User: The target is a protein annotated as glucosamine--fructose-6-phosphate aminotransferase from Pseudomonadota, possibly just one domain, and the binder is a nanobody.

Target sequence: MLPLKQSLQDWQTEAFESSLKAELLALDPALLPLQKGVSCGGYVDGTNMQMTLLSTAATADRITAKVGVFFNEIIAGCSCGDDPMSEPAYCELCVLIDKQTGMASFSLC

Starting nanobody: QVQLQESGGGLVQAGGSLRLSCAASGRIAQGGFLAWFRQTPGKEREFVAAIMDDHWWDLYADSVKGRLTISRGNAKNTVSLQMNVLKPDDTAVYYCAATAGVQLQMMMYWGQGTQVTVSS

Computed backbone of the complex, before any changes:
């Protein structure tokens, strides 16, 4: 569980998407479940990561946001030249925000 | 600031083909991407395909692999989506998307969309 306080504060405003992306991008990428989203068994490269808000839903207690995440995976040992390869990857991140606390949990959709 | 213009949409019979194009004006971020998404009324916008700015591979949604092909056009900031063996389920508004900006201020920009309608 990680705090997304600015996103909660901006919920139902025009700023929500920007705040959510900013807070998610400020997190250490290792804290997001992106490793399960790689297609070639590589390691998540957090550089040049891009996010886009796809949808939102809410209950009295929770906000759910679906976020598209473009990133690179680094694949070692796949080529005889021994240079690591970078391959584009995409996954969709489900963000669940508790409206009382501003604490969020993350899963792949 | 990036402006995106899609073209090539239209009406086609099932099993037919269309080629969508997207031209991006302005500066595309180094290490960014050009992508296609689509949206059916009442449904969420769905990822279709992406091509990285300075890349070795294309990326596709599982639902379109083998039928749709993303490629760069003749100009650096142009992308095409070749759509073959079209199905009624491919009916949607297709949006071009691109990234632009610097480091932590990287933003995704969207075009106006082009309608693709596949009749049975």
């Amino acid at each position: 569980m990680l705090p997304l306080k600015q996103s909660l504060q901006d919920w139902q405003t025009e700023a929500f998407e920007s705040s959510l992306k900013a807070e998610l991008l400020a997190l250490d990428p290792a804290l997001l479940p992106l490793q399960k989203g790689v297609s070639c068994g590589g390691y998540v490269d957090g550089t040049n990561m891009q996010m886009t808000l796809l949808s939102t839903a809410a209950t009295a207690d929770r906000i759910t946001a679906k976020v598209g995440v473009f990133f690179n995976e680094i694949i070692a040992g796949c080529s005889c030249g021994d240079d690591p390869m970078s391959e584009p990857a995409y996954c969709e991140l489900c963000v669940l925000i508790d409206k009382q606390t501003g604490m969020a949990s993350f899963s792949l959709c | 600031q990036v402006q995106l213009q899609e073209s090539g949409g239209g009406l086609v019979q099932a099993g037919g083909s269309l080629r969508l194009s997207c031209a991006a004006s302005g500066r595309i971020a180094q290490g960014g991407f050009l992508a296609w998404f689509r949206q059916t009324p009442g449904k969420e916008r769905e990822f279709v395909a992406a091509i990285m700015d300075d890349h070795w591979w294309d990326l596709y949604a599982d639902s379109v692999k083998g039928r749709l092909t993303i490629s760069r056009g003749n100009a650096k900031n142009t992308v095409s989506l070749q759509m073959n063996v079209l199905k009624p389920d491919d009916t949607a508004v297709y949006y071009c998307a691109a990234t632009a900006g610097v480091q932590l201020q990287m933003m995704m920009y969207w075009g106006q969309g082009t309608q693709v309608t596949v009749s049975s």

What is the site like?

Expert: It spans a sheet of strands, with a helix and loops alongside. The nanobody's Phe33, Phe47 and Ala50 cover target Phe70, while its Trp57 and Leu59 lie against target Pro88. Its CDR3 loop reaches target Gln50 and Thr52, and its framework Glu44 forms a salt bridge with target Lys66. Numbering is sequential along each chain, not by an antibody scheme. All structures and binding effects here are computed, not measured, and may be mistaken.

User: Each step modifies the incumbent, the best nanobody so far. What does alanine 100 to valine do?

Expert: Ala100, in CDR3, has no lasting contact with the target. Predicted binding is essentially unchanged. Valine makes no contact either, so its extra carbons seem to buy nothing, and the starting design stays the incumbent.

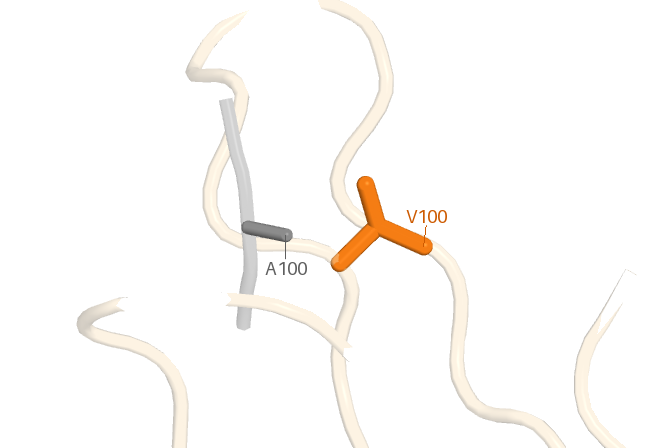
Alanine 100 to valine, with no target residue near enough to draw; close-ups show old side chains in gray, new ones in orange and target residues in blue. The close-ups each come from a single predicted structure, whose polar contacts are dashed; only those that persist from model to model count as bonds in the text.

User: And methionine 106 to tyrosine?

Expert: Met106, in CDR3, rests against target Gln50. The prediction comes out about level. The pose shifts, and the ring touches target Asn48 as well as Gln50. Binder Phe37 reaches target Tyr90, and binder Thr99 hydrogen bonds to Gln50. These added contacts bring no net advantage, so the substitution is not kept.

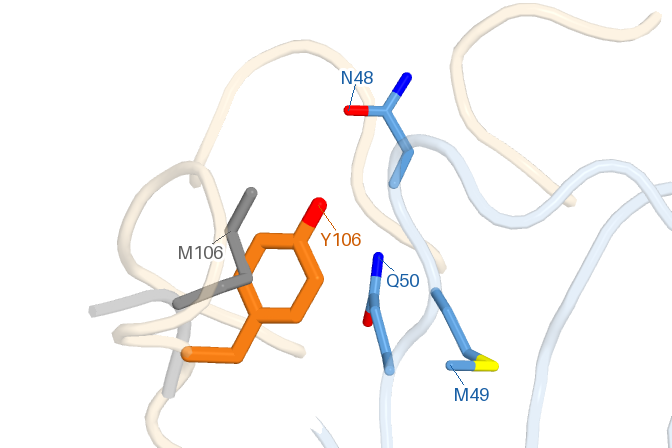
Methionine 106 to tyrosine, with target Asn48, Met49 and Gln50.

User: What about glycine 32 to tyrosine with glycine 101 to arginine?

Expert: Neither glycine, in CDR1 and CDR3 respectively, steadily touches the target. The pair is predicted to impair binding and is dropped. The variant has no reliable placement. Glycine permits backbone turns that other residues resist, so either loop may be distorted.

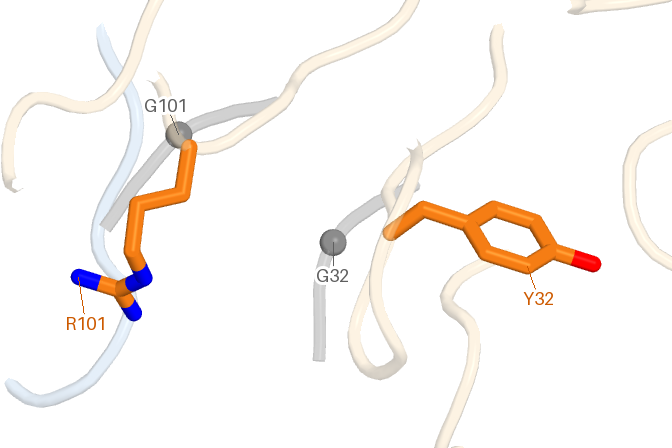
Glycine 32 to tyrosine and glycine 101 to arginine, laid onto the earlier pose, with no target residue near enough to draw.

User: How does phenylalanine 33 to lysine fare with leucine 59 to aspartate?

Expert: Phe33, in CDR1, contacts target Gln50 and Phe70. Leu59, in CDR2, covers target Pro88, Ala89 and Tyr90. This step gives a large predicted loss and is discarded. No trustworthy pose emerges. Burying charges against this mostly nonpolar surface probably costs too much, though the blame cannot be divided between them.

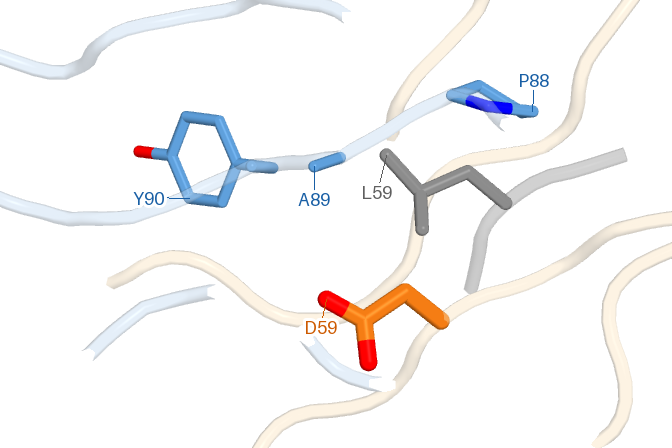
Leucine 59 to aspartate, with target Pro88, Ala89 and Tyr90.

User: What happens with tryptophan 57 to glycine?

Expert: Trp57, in CDR2, leans on target Pro88. Removing the ring leaves predicted binding about where it was. Glycine only grazes Pro88, which suggests that the tryptophan contact is peripheral. The incumbent stands.

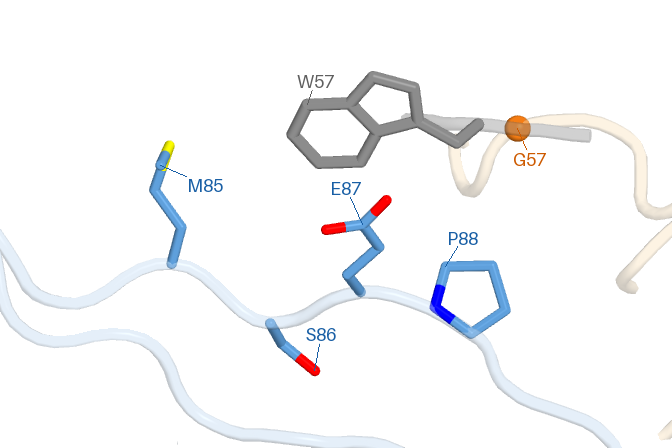
Tryptophan 57 to glycine, with target Met85, Ser86, Glu87 and Pro88.

User: And phenylalanine 33 to glutamine with leucine 59 to isoleucine?

Expert: Phe33 lies against target Gln50 and Phe70, and Leu59 against target Pro88 through Tyr90. A predicted loss follows, so neither is adopted. The binder's position becomes uncertain. Losing the aromatic ring beside Phe70 is a plausible cause, but isoleucine's different branching could also contribute.

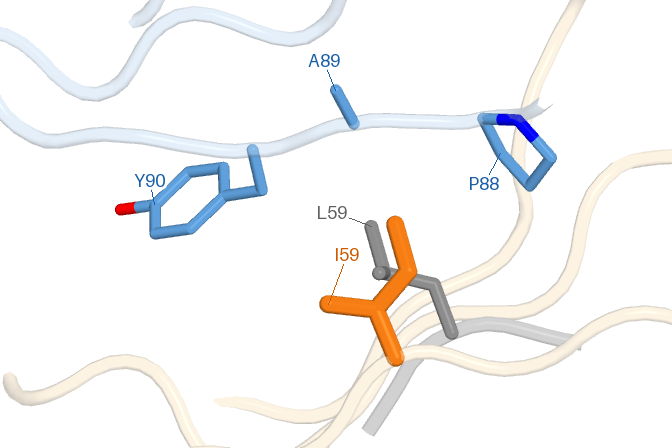
Leucine 59 to isoleucine, with target Pro88, Ala89 and Tyr90.

User: What if glycine 31 to asparagine accompanies tryptophan 57 to glycine?

Expert: Gly31, in CDR1, holds no steady contact, while Trp57 meets target Pro88. The predicted effect is neutral. Asn31 makes a backbone hydrogen bond to target Gln50, and Gly57 sits clear of the target. The tryptophan again looks dispensable, but the incumbent remains.

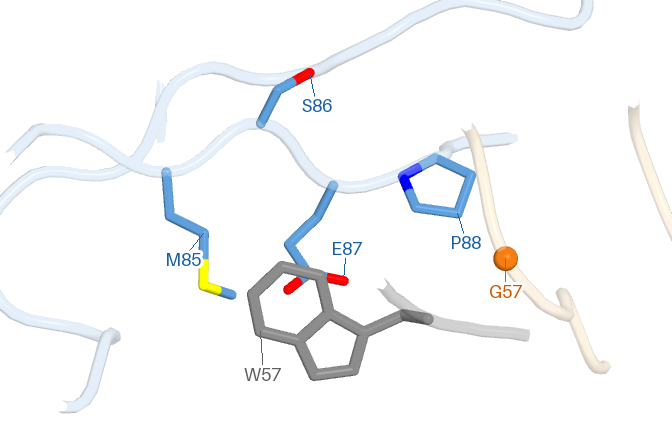
Tryptophan 57 to glycine, with target Ser86, Glu87 and Pro88.

User: How about methionine 106 to asparagine with methionine 108 to glutamine?

Expert: These CDR3 methionines touch target Gln50 and Thr52, respectively. There is no appreciable predicted change, and neither substitution is retained. In a shifted pose, Asn106 contacts Ser18 and Lys21 of the target helix, with a backbone hydrogen bond to Lys21. Gln108 hydrogen bonds to target Glu17, Thr52 and the Leu53 backbone. The new bonds may only repay the cost of taking polar groups out of water.

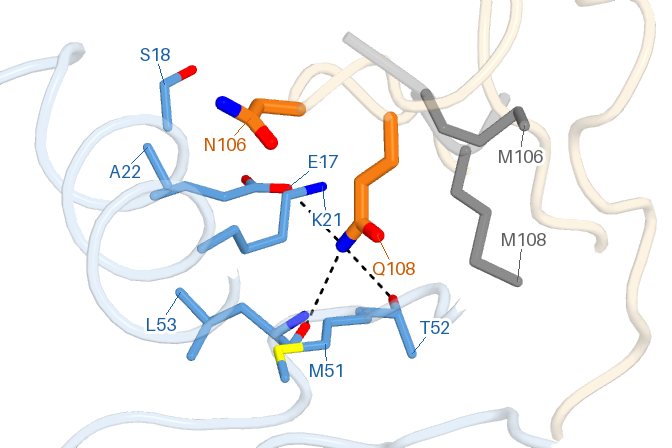
Methionine 106 to asparagine and methionine 108 to glutamine, with target Glu17, Ser18, Lys21, Thr52 and Leu53.

User: And histidine 55 to serine with methionine 106 to tyrosine?

Expert: His55, in CDR2, has no regular target partner, and Met106 contacts target Gln50. Predicted binding holds roughly steady. Ser55 makes no contact, Tyr106 rests on Gln50, and binder Thr99 again hydrogen bonds to Gln50. A ring at 106 seems tolerated without being useful, so the incumbent stays.

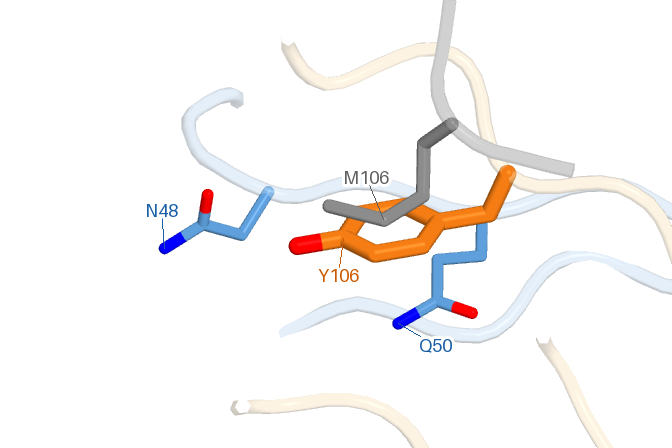
Methionine 106 to tyrosine, with target Asn48 and Gln50.

User: What does methionine 108 to aspartate do?

Expert: Met108 lies against target Thr52. The result is a large predicted gain, and this design becomes the incumbent. Asp108 forms a salt bridge with target Lys21, and hydrogen bonds to target Thr52 and the Leu53 backbone. It also makes a backbone hydrogen bond to target Glu17, despite their like charges. Binder Met106 now contacts target Lys21 and Leu25, and binder Phe37 reaches target Tyr90. A short carboxylate probably anchors CDR3 between helix and strand, with a charge pairing that glutamine cannot offer.

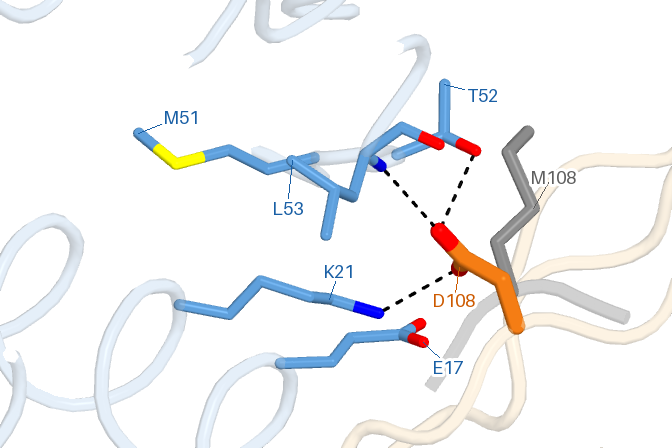
Methionine 108 to aspartate, with the old binder laid onto the new pose beside target Glu17, Lys21, Thr52 and Leu53.

User: With Asp108 in place, what does alanine 100 to valine do?

Expert: Ala100 still has no stable target contact. This time valine is predicted to impair binding, so alanine stays. Val100 makes no contact, but binder Met106 loses its hold on target Lys21 and Leu25. The branched side chain may disturb a loop shape that matters only now that CDR3 engages the helix.

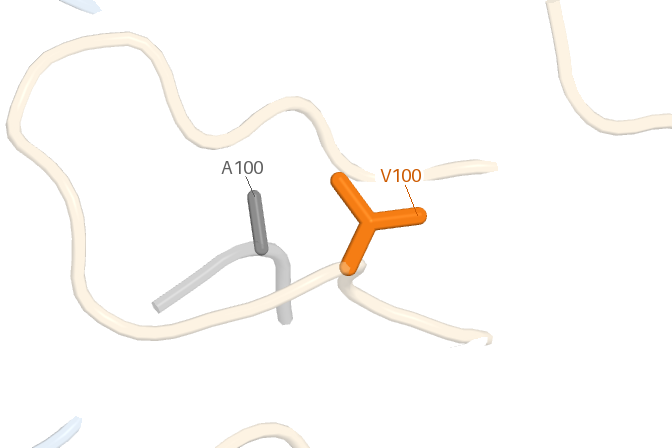
Alanine 100 to valine, with no target residue near enough to draw.

User: What about glutamine 105 to tyrosine with aspartate 108 to histidine?

Expert: Gln105, in CDR3, makes a backbone hydrogen bond to target Ser18. Asp108 bonds with target Glu17, Lys21, Thr52 and Leu53. The predicted loss is large, and the pair is rejected. His108 keeps none of those contacts, Tyr105 merely brushes target Lys21, Leu25, Gln50 and Met51, and binder Met106 leaves Leu25. Losing the carboxylate is the likely cause, although tyrosine may share it.

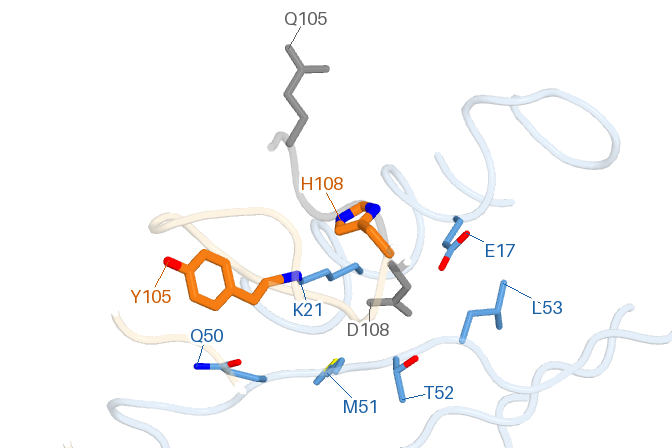
Aspartate 108 to histidine and glutamine 105 to tyrosine, with target Glu17, Lys21, Gln50 and Thr52.

User: And aspartate 54 to serine with threonine 99 to isoleucine?

Expert: Asp54, in CDR2, makes no persistent contact, and Thr99, in CDR3, only skims target Gln50 and Met51. Together the substitutions are predicted to improve binding, and both enter the incumbent. Ile99 settles against target Thr52, while Ser54 makes no contact and binder Asp108 gives up its bond to the target Leu53 backbone. Better nonpolar packing may explain the result, but removing a negative charge near an acidic target could also help.

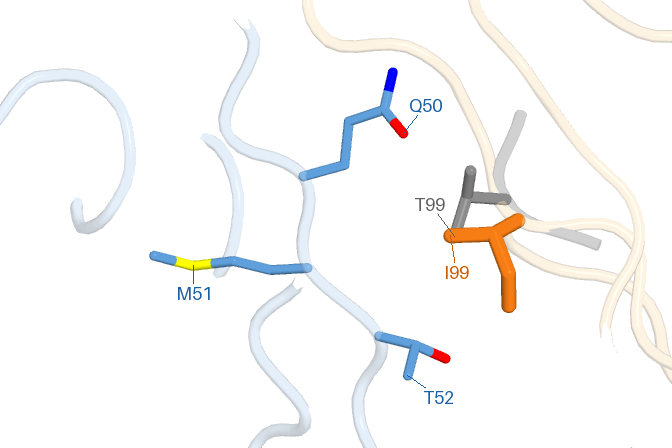
Threonine 99 to isoleucine, with target Gln50, Met51 and Thr52.

User: How does glycine 31 to glutamate fare with aspartate 108 to glutamate?

Expert: Gly31 now has a backbone hydrogen bond to target Gln50, and Asp108 engages target Glu17, Lys21 and Thr52. A large predicted loss rules the pair out. Glu108 keeps the salt bridge and the Thr52 contacts but loses the backbone bond to Glu17, while still near its charge. Glu31 bonds to target Asn48 instead of Gln50. Binder Met106 loses a backbone bond to Lys21, though binder Ile99 reaches target Phe70. The longer side chain at 108 may displace CDR3, or the added charge at 31 may be responsible.

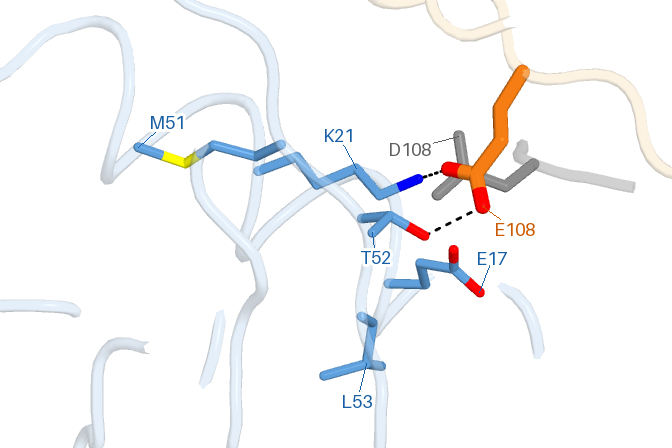
Aspartate 108 to glutamate, with target Glu17, Lys21 and Thr52.

User: What about leucine 59 to valine with methionine 107 to tyrosine?

Expert: Leu59 contacts target Phe70, Pro88, Ala89 and Tyr90. Met107, in CDR3, lightly touches target Glu14, Glu17 and Ser18. This step brings a predicted gain, and both are carried forward. Val59 keeps its partners except Tyr90, and Tyr107 lies against Glu17 and Ser18. Binder Met106 adds a backbone hydrogen bond to Ser18 and a contact with target Ala22. CDR3 may fit the helix more closely, though neither substitution is tested alone.

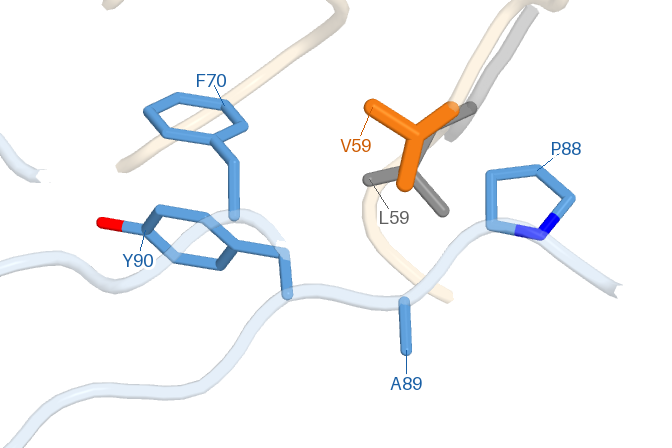
Leucine 59 to valine, with target Phe70, Pro88, Ala89 and Tyr90.

User: And phenylalanine 33 to leucine with aspartate 108 to methionine?

Expert: Phe33 contacts target Gln50 and Phe70, while Asp108 bonds with target Glu17, Lys21 and Thr52. The combination is predicted to impair binding greatly and is set aside. No dependable pose is found. Methionine cannot form the salt bridge, and leucine may cover Phe70 less well than a ring does.

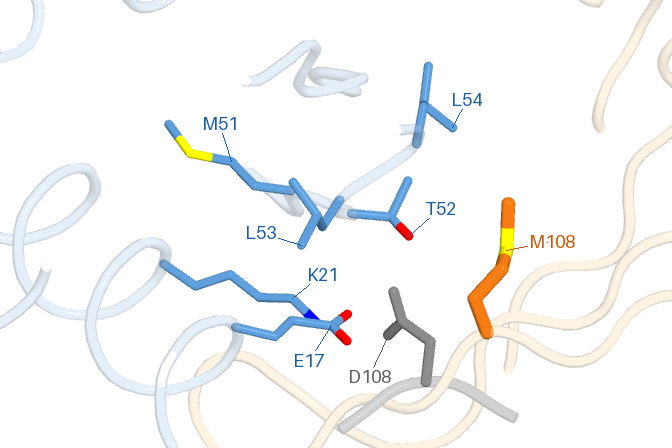
Aspartate 108 to methionine, with target Glu17, Lys21, Thr52 and Leu53.

User: What does valine 59 to tyrosine do?

Expert: Val59 sits against target Phe70, Pro88 and Ala89. The outcome is a predicted loss, so valine stays. Tyr59 hydrogen bonds to target Ser39 and touches Pro88, Ala89 and Tyr90, but leaves Phe70, which binder Ile99 now reaches. Binder Gly31 and Met106 lose their backbone bonds to target Gln50 and Ser18, and binder Tyr107 slips off target Glu17. The bulky ring probably nudges the whole nanobody out of position.

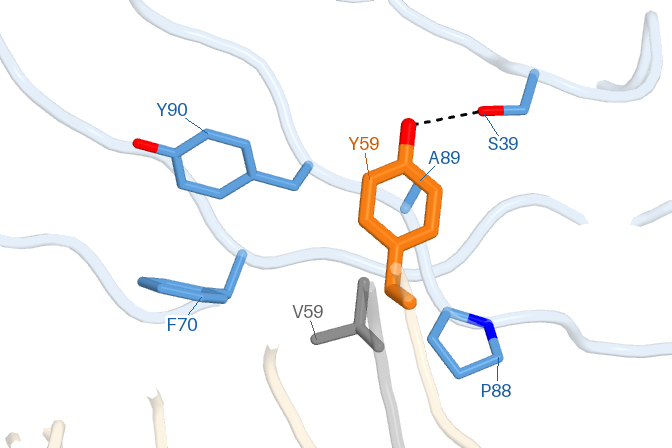
Valine 59 to tyrosine, with target Ser39, Phe70, Pro88, Ala89 and Tyr90.

User: Which design is best overall?

Expert: The incumbent with Ser54, Val59, Ile99, Tyr107 and Asp108 shows a large predicted gain over the start, with a confidently modelled interface.

Final nanobody: QVQLQESGGGLVQAGGSLRLSCAASGRIAQGGFLAWFRQTPGKEREFVAAIMDSHWWDVYADSVKGRLTISRGNAKNTVSLQMNVLKPDDTAVYYCAAIAGVQLQMYDYWGQGTQVTVSS

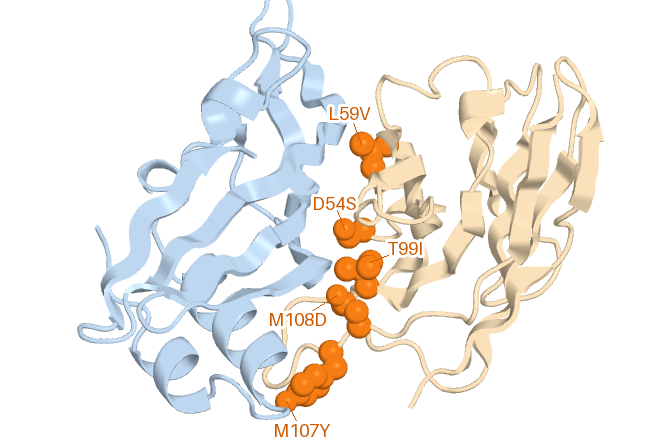
The final complex, with the target in pale blue, the binder in pale orange and side chains that differ from the start as orange spheres.

User: What does this target want from a binder?

Expert: Most clearly, the predictions favor aspartate at binder position 108, pairing with target Lys21 and hydrogen bonding to target Thr52. Around it, they favor a CDR3 that fits helix and strand, with Met106 and Tyr107 along the helix, Ile99 against Thr52, and a small Ala100. The support for Ile99 and Tyr107 comes only from paired substitutions.

Over target Phe70, Pro88 and Tyr90, they favor nonpolar cover from binder Phe33 and Phe47, with a modest aliphatic residue such as valine at 59. Binder Trp57 appears optional, at least in the starting design.

The predictions argue against tyrosine at 59, and against valine at 100 once Asp108 is present. With less certainty, since these changes come in pairs, they also discourage replacing Phe33, putting a charge at 31 or 59, enlarging Gly32 and Gly101, or exchanging Asp108 even for glutamate.